# Side-chain requirements of a minibinder for a Haemophilus fimbrial-type adhesion protein

The target is a fimbrial-type adhesion domain-containing protein from Haemophilus.

Target sequence: MSSYLVLFTLLLASTTCSHASSTGTISFTGLVKDDGTCKVEIGSDDQLVVLPTVATNRLAVAGQTAGKTKFTIKLKECNAEDNGRAKIKFKNANATNGLLNNLTTTGAQHVSIQLINATSNQIMPLDGTTADSAKTANTGIQLGGKIIQPQFDYYAQYYATGSATAGEVTARAEFEISYP

Starting binder sequence: DDPLVFILPTYQALGMAGDAAQEAYPLFKRFVRERLGYASPDALGASALREARSKEDLKRMAREVARRFRRFMAEQ

Backbone model:
Amino acid sequence: MSSYLVLFTLLLASTTCSHASSTGTISFTGLVKDDGTCKVEIGSDDQLVVLPTVATNRLAVAGQTAGKTKFTIKLKECNAEDNGRAKIKFKNANATNGLLNNLTTTGAQHVSIQLINATSNQIMPLDGTTADSAKTANTGIQLGGKIIQPQFDYYAQYYATGSATAGEVTARAEFEISYP
Amino acid sequence: DDPLVFILPTYQALGMAGDAAQEAYPLFKRFVRERLGYASPDALGASALREARSKEDLKRMAREVARRFRRFMAEQ
Repeated sequence: MSSYLVLFTLLLASTTCSHASSTGTISFTGLVKDDGTCKVEIGSDDQLVVLPTVATNRLAVAGQTAGKTKFTIKLKECNAEDNGRAKIKFKNANATNGLLNNLTTTGAQHVSIQLINATSNQIMPLDGTTADSAKTANTGIQLGGKIIQPQFDYYAQYYATGSATAGEVTARAEFEISYP
Repeated sequence: DDPLVFILPTYQALGMAGDAAQEAYPLFKRFVRERLGYASPDALGASALREARSKEDLKRMAREVARRFRRFMAEQ
């Protein structure tokens, strides 16, 4: 009886594993290095973005993308001058050709993570040189004299660098506030 | 492998992705520190990677963490 129960359990586990194809997550860490007044809001300074699970046939050819997932970086305590000037720069020690490498070497192959500005739909560089992060919605002074703090909207998505295999995708990125 | 490979199946067991996953993460960090006794999710994930005997064992451990986090969330 117990032998048949163990075999049945193992078969169910195998079936479940075959459905967990390309599943990814990315961690963002904020760095405070600039001379401006803005701070990274709590929750934006260390956040987790969980991309949906996608079938490998959506990532079968280099250049295909899937699993577009919105995330935001919110700033706080910006003075009125810095509120209008602050931009976000992404930096990454483990990136290739503007794509975040999969840090799980035993996971999915031929798939990376791409970052996109959700307002402009432009690809975000990962080399720390371009601060082209369009501000969304919350700039300037609101009625009642409060300074609206900036919010930056992005997408993270899978990007096929070849015919993707099933498995986990993990990545990390750092960002900092820039005042060009 | 990166400790995030443990956090991902934990969130899958919770049925969380997108906005829900992002919103829950500050509370998850507190849970990991206060109830599980790890400094961070990375520390938890690193410990899980050292202790797991297989990928299936890692997923079993992630499901257990997810069950405990779900209970923790209900207590808040």

All structures and outcomes here come from computation, not from laboratory measurement.

## The binder's N-terminus and helix 1

The first candidate carries the binder mutations D1L/A17G. N-terminal D1 hydrogen-bonds to target T105 and T106, while loop residue A17 grazes target V50. Predicted affinity falls sharply, so the starting design remains the reference. L1 only brushes target L103 and T105, and binder L4, L8 and Y11 lose some packing. Leucine's inability to form side-chain hydrogen bonds may be responsible, although glycine could also loosen the loop.

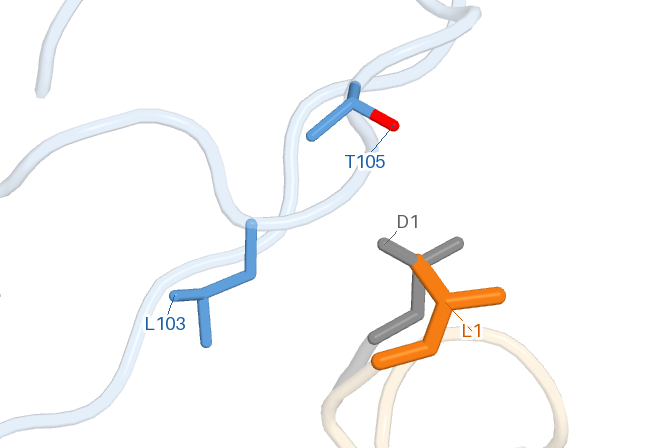
D1L near target L103 and T105, with the old binder overlaid on the new pose (old side chain gray, new one orange, target residues blue). In every panel, a dashed line is a polar contact in that particular model; the text goes by what most predictions agree on, which may be fewer bonds.

D1Q/P9Y replaces the same hydrogen-bonding aspartate, along with a helix 1 proline that has no stable target contact. With this pair, the binder is predicted to bind much more tightly, and it becomes the reference. Q1 keeps a hydrogen bond to target T106, and Y9 lies against target E168 and hydrogen-bonds to it. Binder D2 also gains a bond to target T170. The tyrosine contact and a more regular helix without proline are plausible causes, but neither mutation is tested alone.

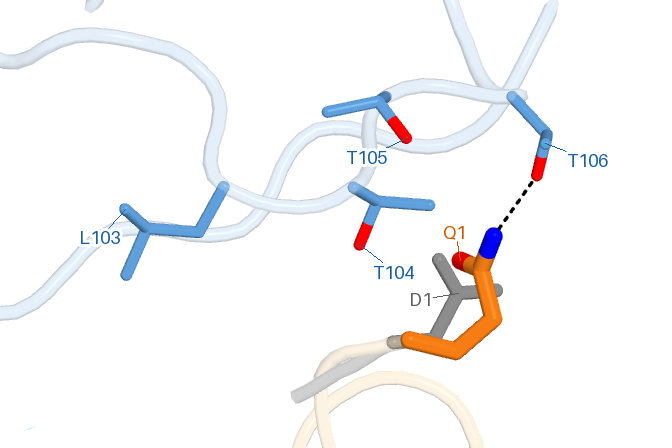
D1Q beside target L103, T104, T105 and T106.

D2Y/Q12S alters two polar contacts. Loop residue D2 touches target L103, hydrogen-bonds to T170 and forms a salt bridge with R172, while binder Q12 in helix 1 hydrogen-bonds to target T23. Once both are changed, the binder is expected to grip more loosely than the reference. Y2 retains only the contact with target L103, and S12 makes no lasting contact. The likely cost is the missing charge, the shorter reach of serine, or both.

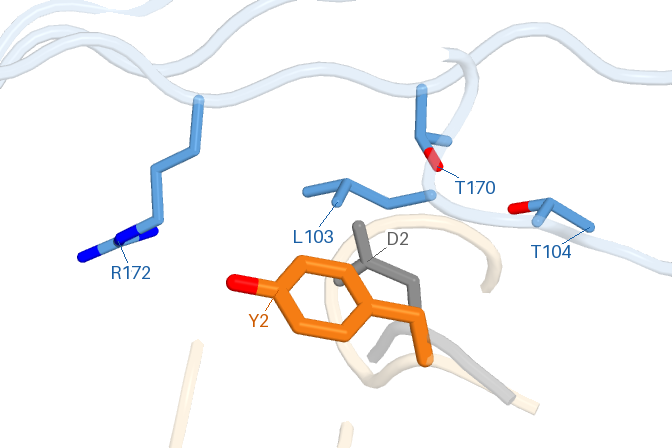
D2Y with target L103, T104, T170 and R172.

L8P/Y11F falls within helix 1, where L8 rests on target T23, G24, T25 and E168, and Y11 on target L48 and V50. The substitutions greatly reduce predicted affinity. The binder can no longer be placed reliably, so its contacts are unknown. Proline lacks the backbone amide hydrogen that a helix needs and may distort this one.

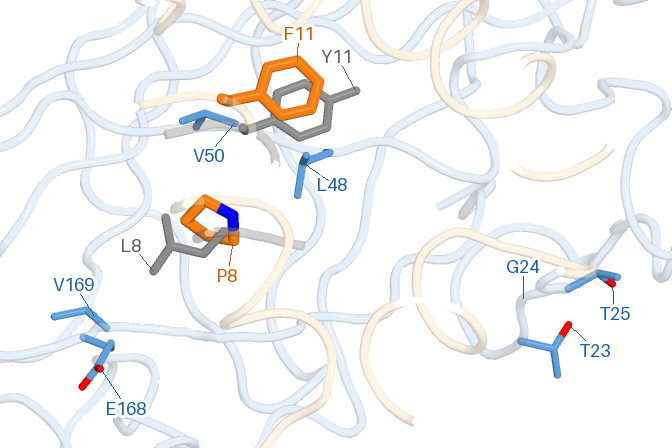
L8P/Y11F with target T23 to T25, L48, V50 and E168.

## Helix 1 and its flanking contacts

In P3W/A21I, the proline at the start of helix 1 originally skims target R172, and the helix 2 alanine sits against target V50. The prediction points to a large loss of affinity. W3 and I21 pack against those same partners, but binder G18 loses its backbone hydrogen bond to target V50, and binder A17 loses its packing there. The larger isoleucine may lever the loop away, though tryptophan could contribute to the loss.

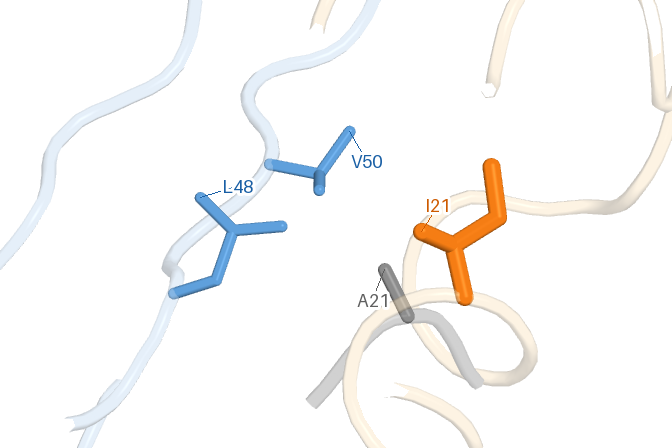
A21I next to target L48 and V50.

L8H/K29A replaces the leucine lying on target T23 to T25 and E168, and a helix 2 lysine that holds target D46 by a salt bridge and a hydrogen bond to its backbone. The computed outcome for target engagement is a large loss. No dependable binding arrangement emerges. Polar histidine may fit the leucine site poorly, and alanine cannot supply the lysine's charge.

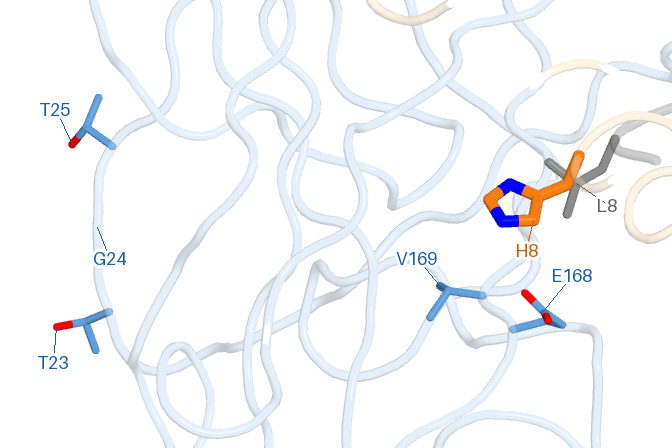
L8H with target T23 to T25, E168 and V169.

L8Y/R68S changes that leucine again, together with a helix 4 arginine that makes no persistent target contact. Predicted affinity worsens. The binder shifts on the target, and Y8 packs only against target T23. The ring is probably too bulky to sit where leucine does, while the contacts say nothing about the effect of R68S.

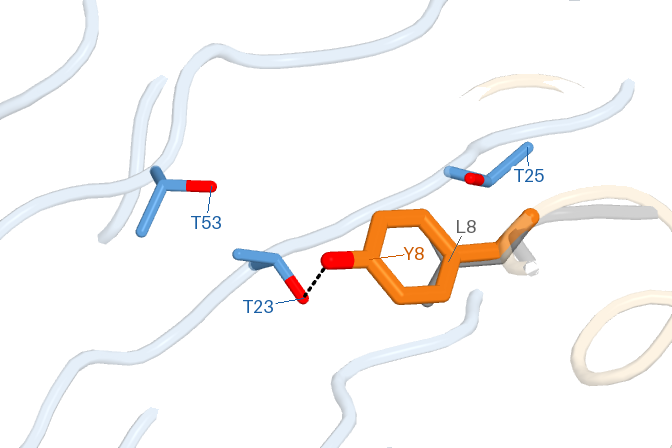
L8Y near target T23, T25 and T53, with the old binder overlaid on the new pose.

D2F/R63E exchanges the aspartate that contacts target L103, T170 and R172, plus another helix 4 arginine without a stable partner on the target. With these mutations, the modelled binder appears to bind far less tightly. F2 touches only target L103, binder L4 loses target R172, and binder V5 loses target T104. As with tyrosine, the ring seems a poor trade for the salt bridge, although the charge reversal at position 63 may add to the loss.

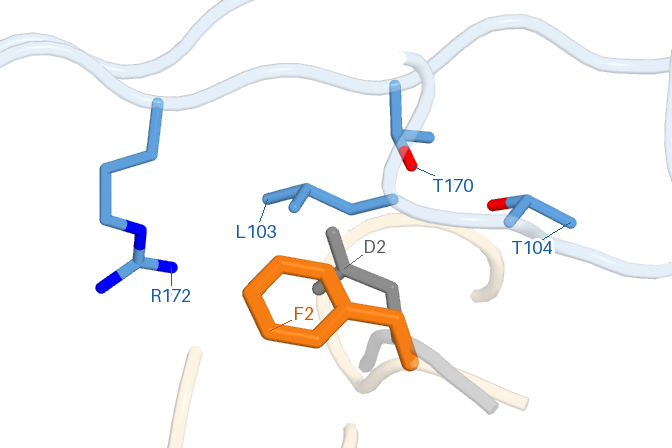
D2F with target L103, T104, T170 and R172.

L8Y/Q12Y replaces two helix 1 residues that meet target T23, the leucine by packing and the glutamine by a hydrogen bond. Once both are tyrosine, the binder is predicted to hold the target much more loosely than the reference does. Y8 now lies against target V50 and hydrogen-bonds to target T53, which Y12 scarcely reaches. These different partners suggest that helix 1 cannot keep its original seat with both rings present.

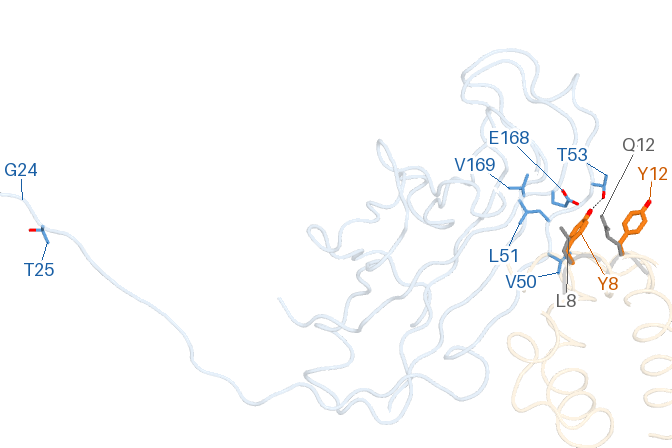
L8Y/Q12Y with target G24, T25, V50, T53 and E168.

## Helices 1 and 2 and their connecting loop

Y11F/P26Q removes the hydroxyl from the ring covering target L48 and V50, and replaces a helix 2 proline that has no regular target contact. The substitutions enhance predicted affinity and join D1Q/P9Y in the reference. F11 keeps both hydrophobic partners, while Q26 hydrogen-bonds to the backbone of target G43 and D46. The new bonds and a less polar ring may together outweigh the hydrogen bonds lost at binder Q1 and D2. The result also points to proline as the likelier problem in L8P/Y11F.

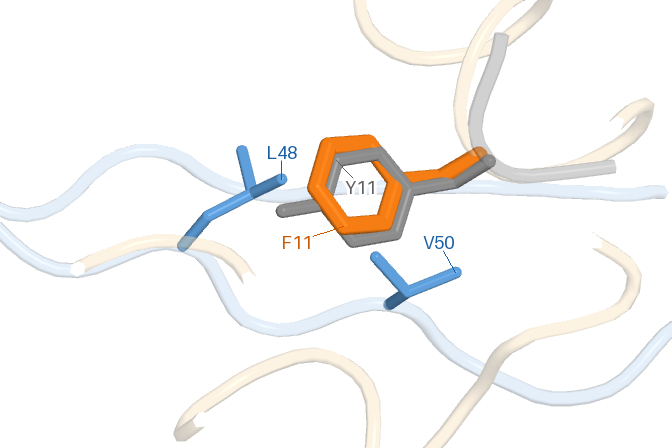
Y11F against target L48 and V50.

L4W/Y25L affects both helices: L4 nestles among target T25, S27, T170 and R172, and Y25 spans target D46, Q47 and L48. The computed reading is a large drop in affinity. The binder's position becomes too uncertain to assign contacts. Tryptophan may overfill the leucine site, and the smaller residue at position 25 may cover its target strand less well.

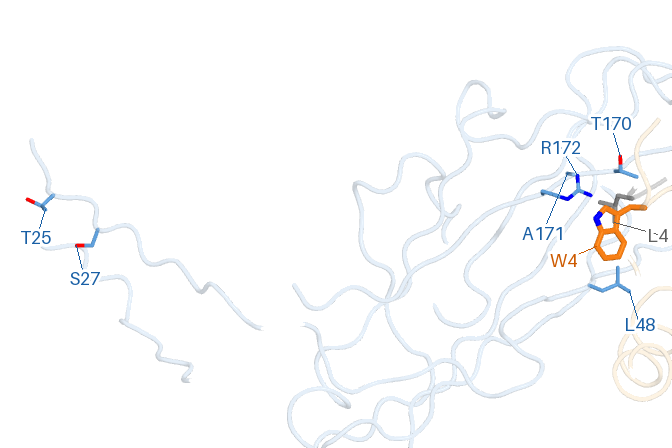
L4W with target T25, S27, T170 and R172.

I7T/A17D puts polar residues at a helix 1 position touching target L48 and a loop position touching target V50. The predicted outcome for engagement is an improvement, and both mutations pass into the reference. T7 still meets target L48, and D17 reaches target P52 as well as V50. Binder L8 gains packing against target T170, and binder K29 against target D46. A closer overall fit may explain the gain, since neither new side chain shows a polar bond to the target.

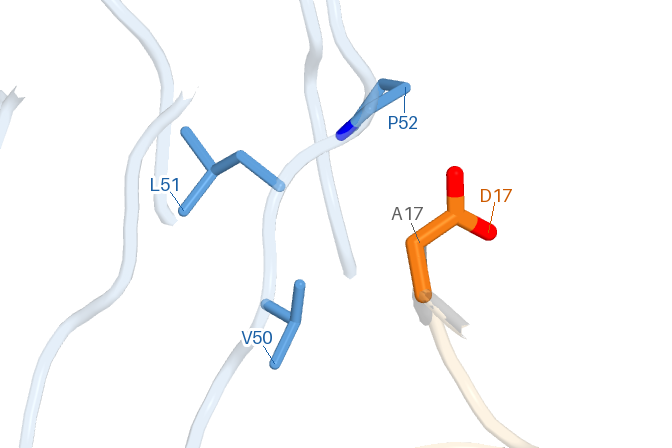
A17D beside target V50, L51 and P52.

D2I/D17F makes two loop aspartates hydrophobic. D2 touches target L103 and pairs with target R172, while D17 lies on target V50 and P52. Modelled affinity worsens greatly. F17 keeps both partners, but I2 retains only target L103. Every replacement tried at position 2 removes the salt bridge and accompanies a loss, which implicates the charge without clearing F17.

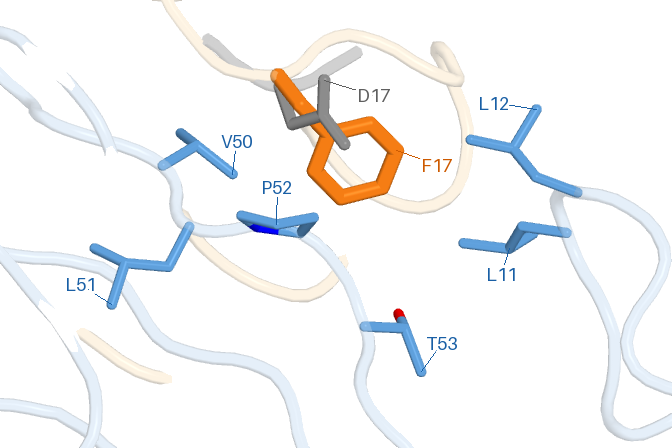
D17F with target V50 to T53, L11 and L12.

Q26P/D42E restores proline in place of the glutamine bonded to target G43 and D46, and lengthens the helix 3 aspartate paired with target R172. With these changes, the binder is predicted to bind less tightly. E42 preserves the salt bridge, whereas P26 makes no stable contact and binder Y25 loses target D46. The missing glutamine bonds are the simpler explanation, though the two mutations are not separated.

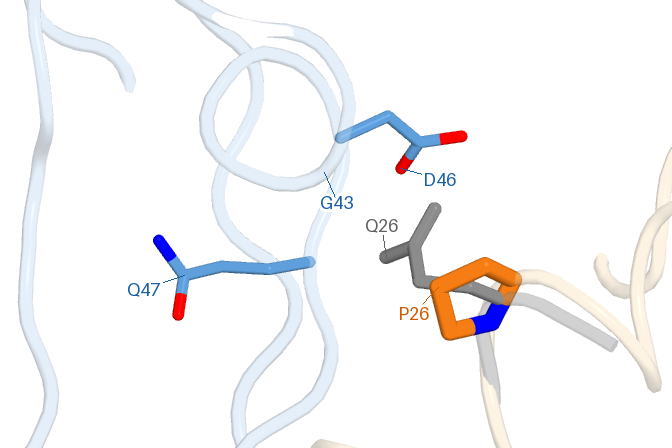
Q26P near target G43, D46 and Q47.

## Contacts around target L48 and V50

L8N/F11Y adds polarity to helix 1, where L8 now contacts target T23 to T25, E168 and T170, and F11 covers target L48 and V50. Once these are made, the expected grip is much looser than that of the reference. N8 reaches only target T25 and T170, while Y11 keeps both partners. Reduced packing at position 8 is the likely main cause, though the restored hydroxyl may also count.

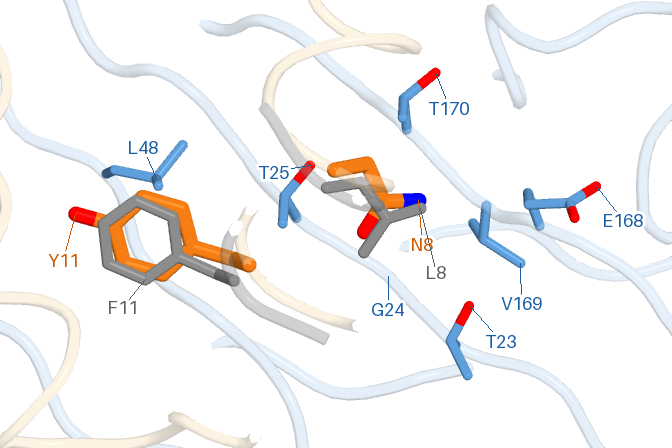
L8N/F11Y with target T23 to T25, L48, E168 and T170.

G18M/Y25I replaces the loop glycine whose backbone hydrogen-bonds to that of target V50, and the tyrosine lying along target D46 to L48. The substitutions strongly reduce computed affinity. M18 touches target V50, L51 and P52 but lacks the backbone bond. I25 keeps only target L48, which binder T7 and F11 both lose. The loop may need glycine's conformational freedom, and isoleucine probably cannot match the ring's reach.

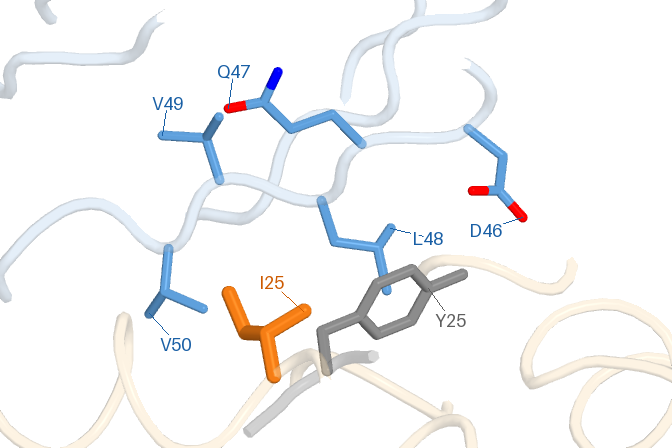
Y25I alongside target D46 to V50.

D19Y/Y25L changes a helix 2 aspartate in marginal contact with target K70, and again the tyrosine on target D46 to L48. The prediction reads as a large loss of affinity. Y19 packs against target K70 and L25 keeps the tyrosine's partners, so their own contacts do not explain the result. Elsewhere, binder Q26 loses its bond to target G43 and binder L8 loses target T170, hinting at a poorer overall fit.

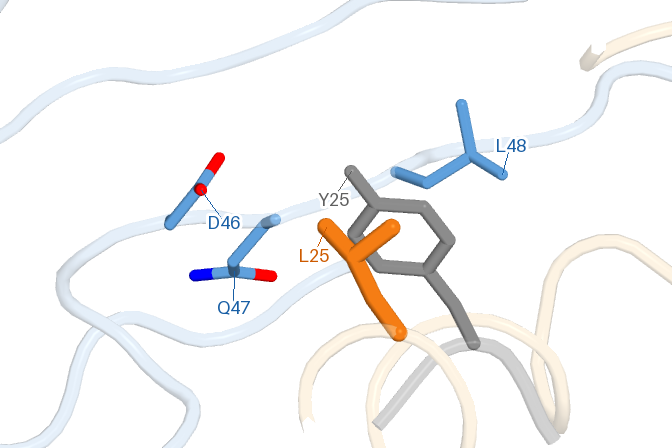
Y25L with target D46, Q47 and L48.

D17E/R30E lengthens the loop aspartate on target V50 and P52, and reverses the charge of a helix 2 arginine with no lasting target contact. The predicted outcome for engagement is essentially no change, and the reference stands. E17 keeps the same partners, which suggests that either acidic side chain fits here.

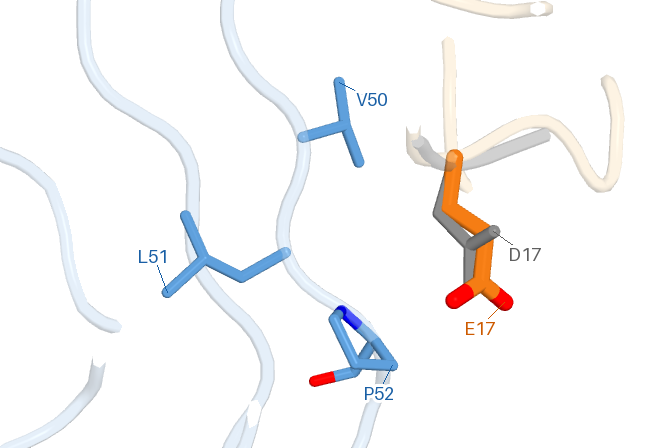
D17E beside target V50, L51 and P52.

## The complete interface

The best design combines D1Q/P9Y, Y11F/P26Q and I7T/A17D. It is predicted to bind far more tightly than the starting design, and its interface is modelled with confidence.

Final binder sequence: QDPLVFTLYTFQALGMDGDAAQEAYQLFKRFVRERLGYASPDALGASALREARSKEDLKRMAREVARRFRRFMAEQ

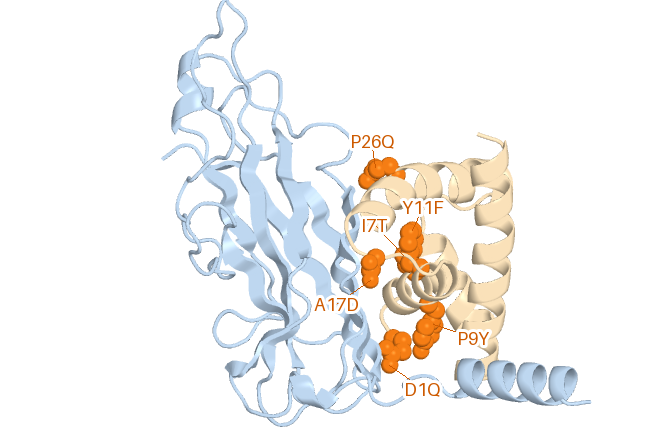
The final complex, with the target pale blue, the binder pale orange and the side chains that differ from the start as orange spheres.

Because the mutations come in pairs, preferences at single positions are inferences. On binder helix 1, the predictions favor leucines at positions 4 and 8 against the target strands bearing T25 and T170, and phenylalanine at 11 over target L48 and V50. Around this hydrophobic core, binder Y9 and Q12 supply hydrogen bonds to target E168 and T23, and threonine suits position 7.

In the binder's connecting loop and helix 2, the predictions favor an acidic residue at 17, glycine at 18 for the backbone bond to target V50, a small residue at 21, tyrosine at 25 and glutamine at 26. They also favor keeping complementary charges, with binder D2 and D42 facing target R172 and binder K29 facing target D46. Binder K55 pairs with target E168, but is never varied.

The changes to avoid, on these predictions, are hydrophobic or aromatic replacements for binder D2, proline or polar or aromatic residues at 8, added bulk at 4, 18 or 21, and aliphatic residues at 25. Extra packing does not appear to repay the loss of the D2 salt bridge or the G18 backbone hydrogen bond.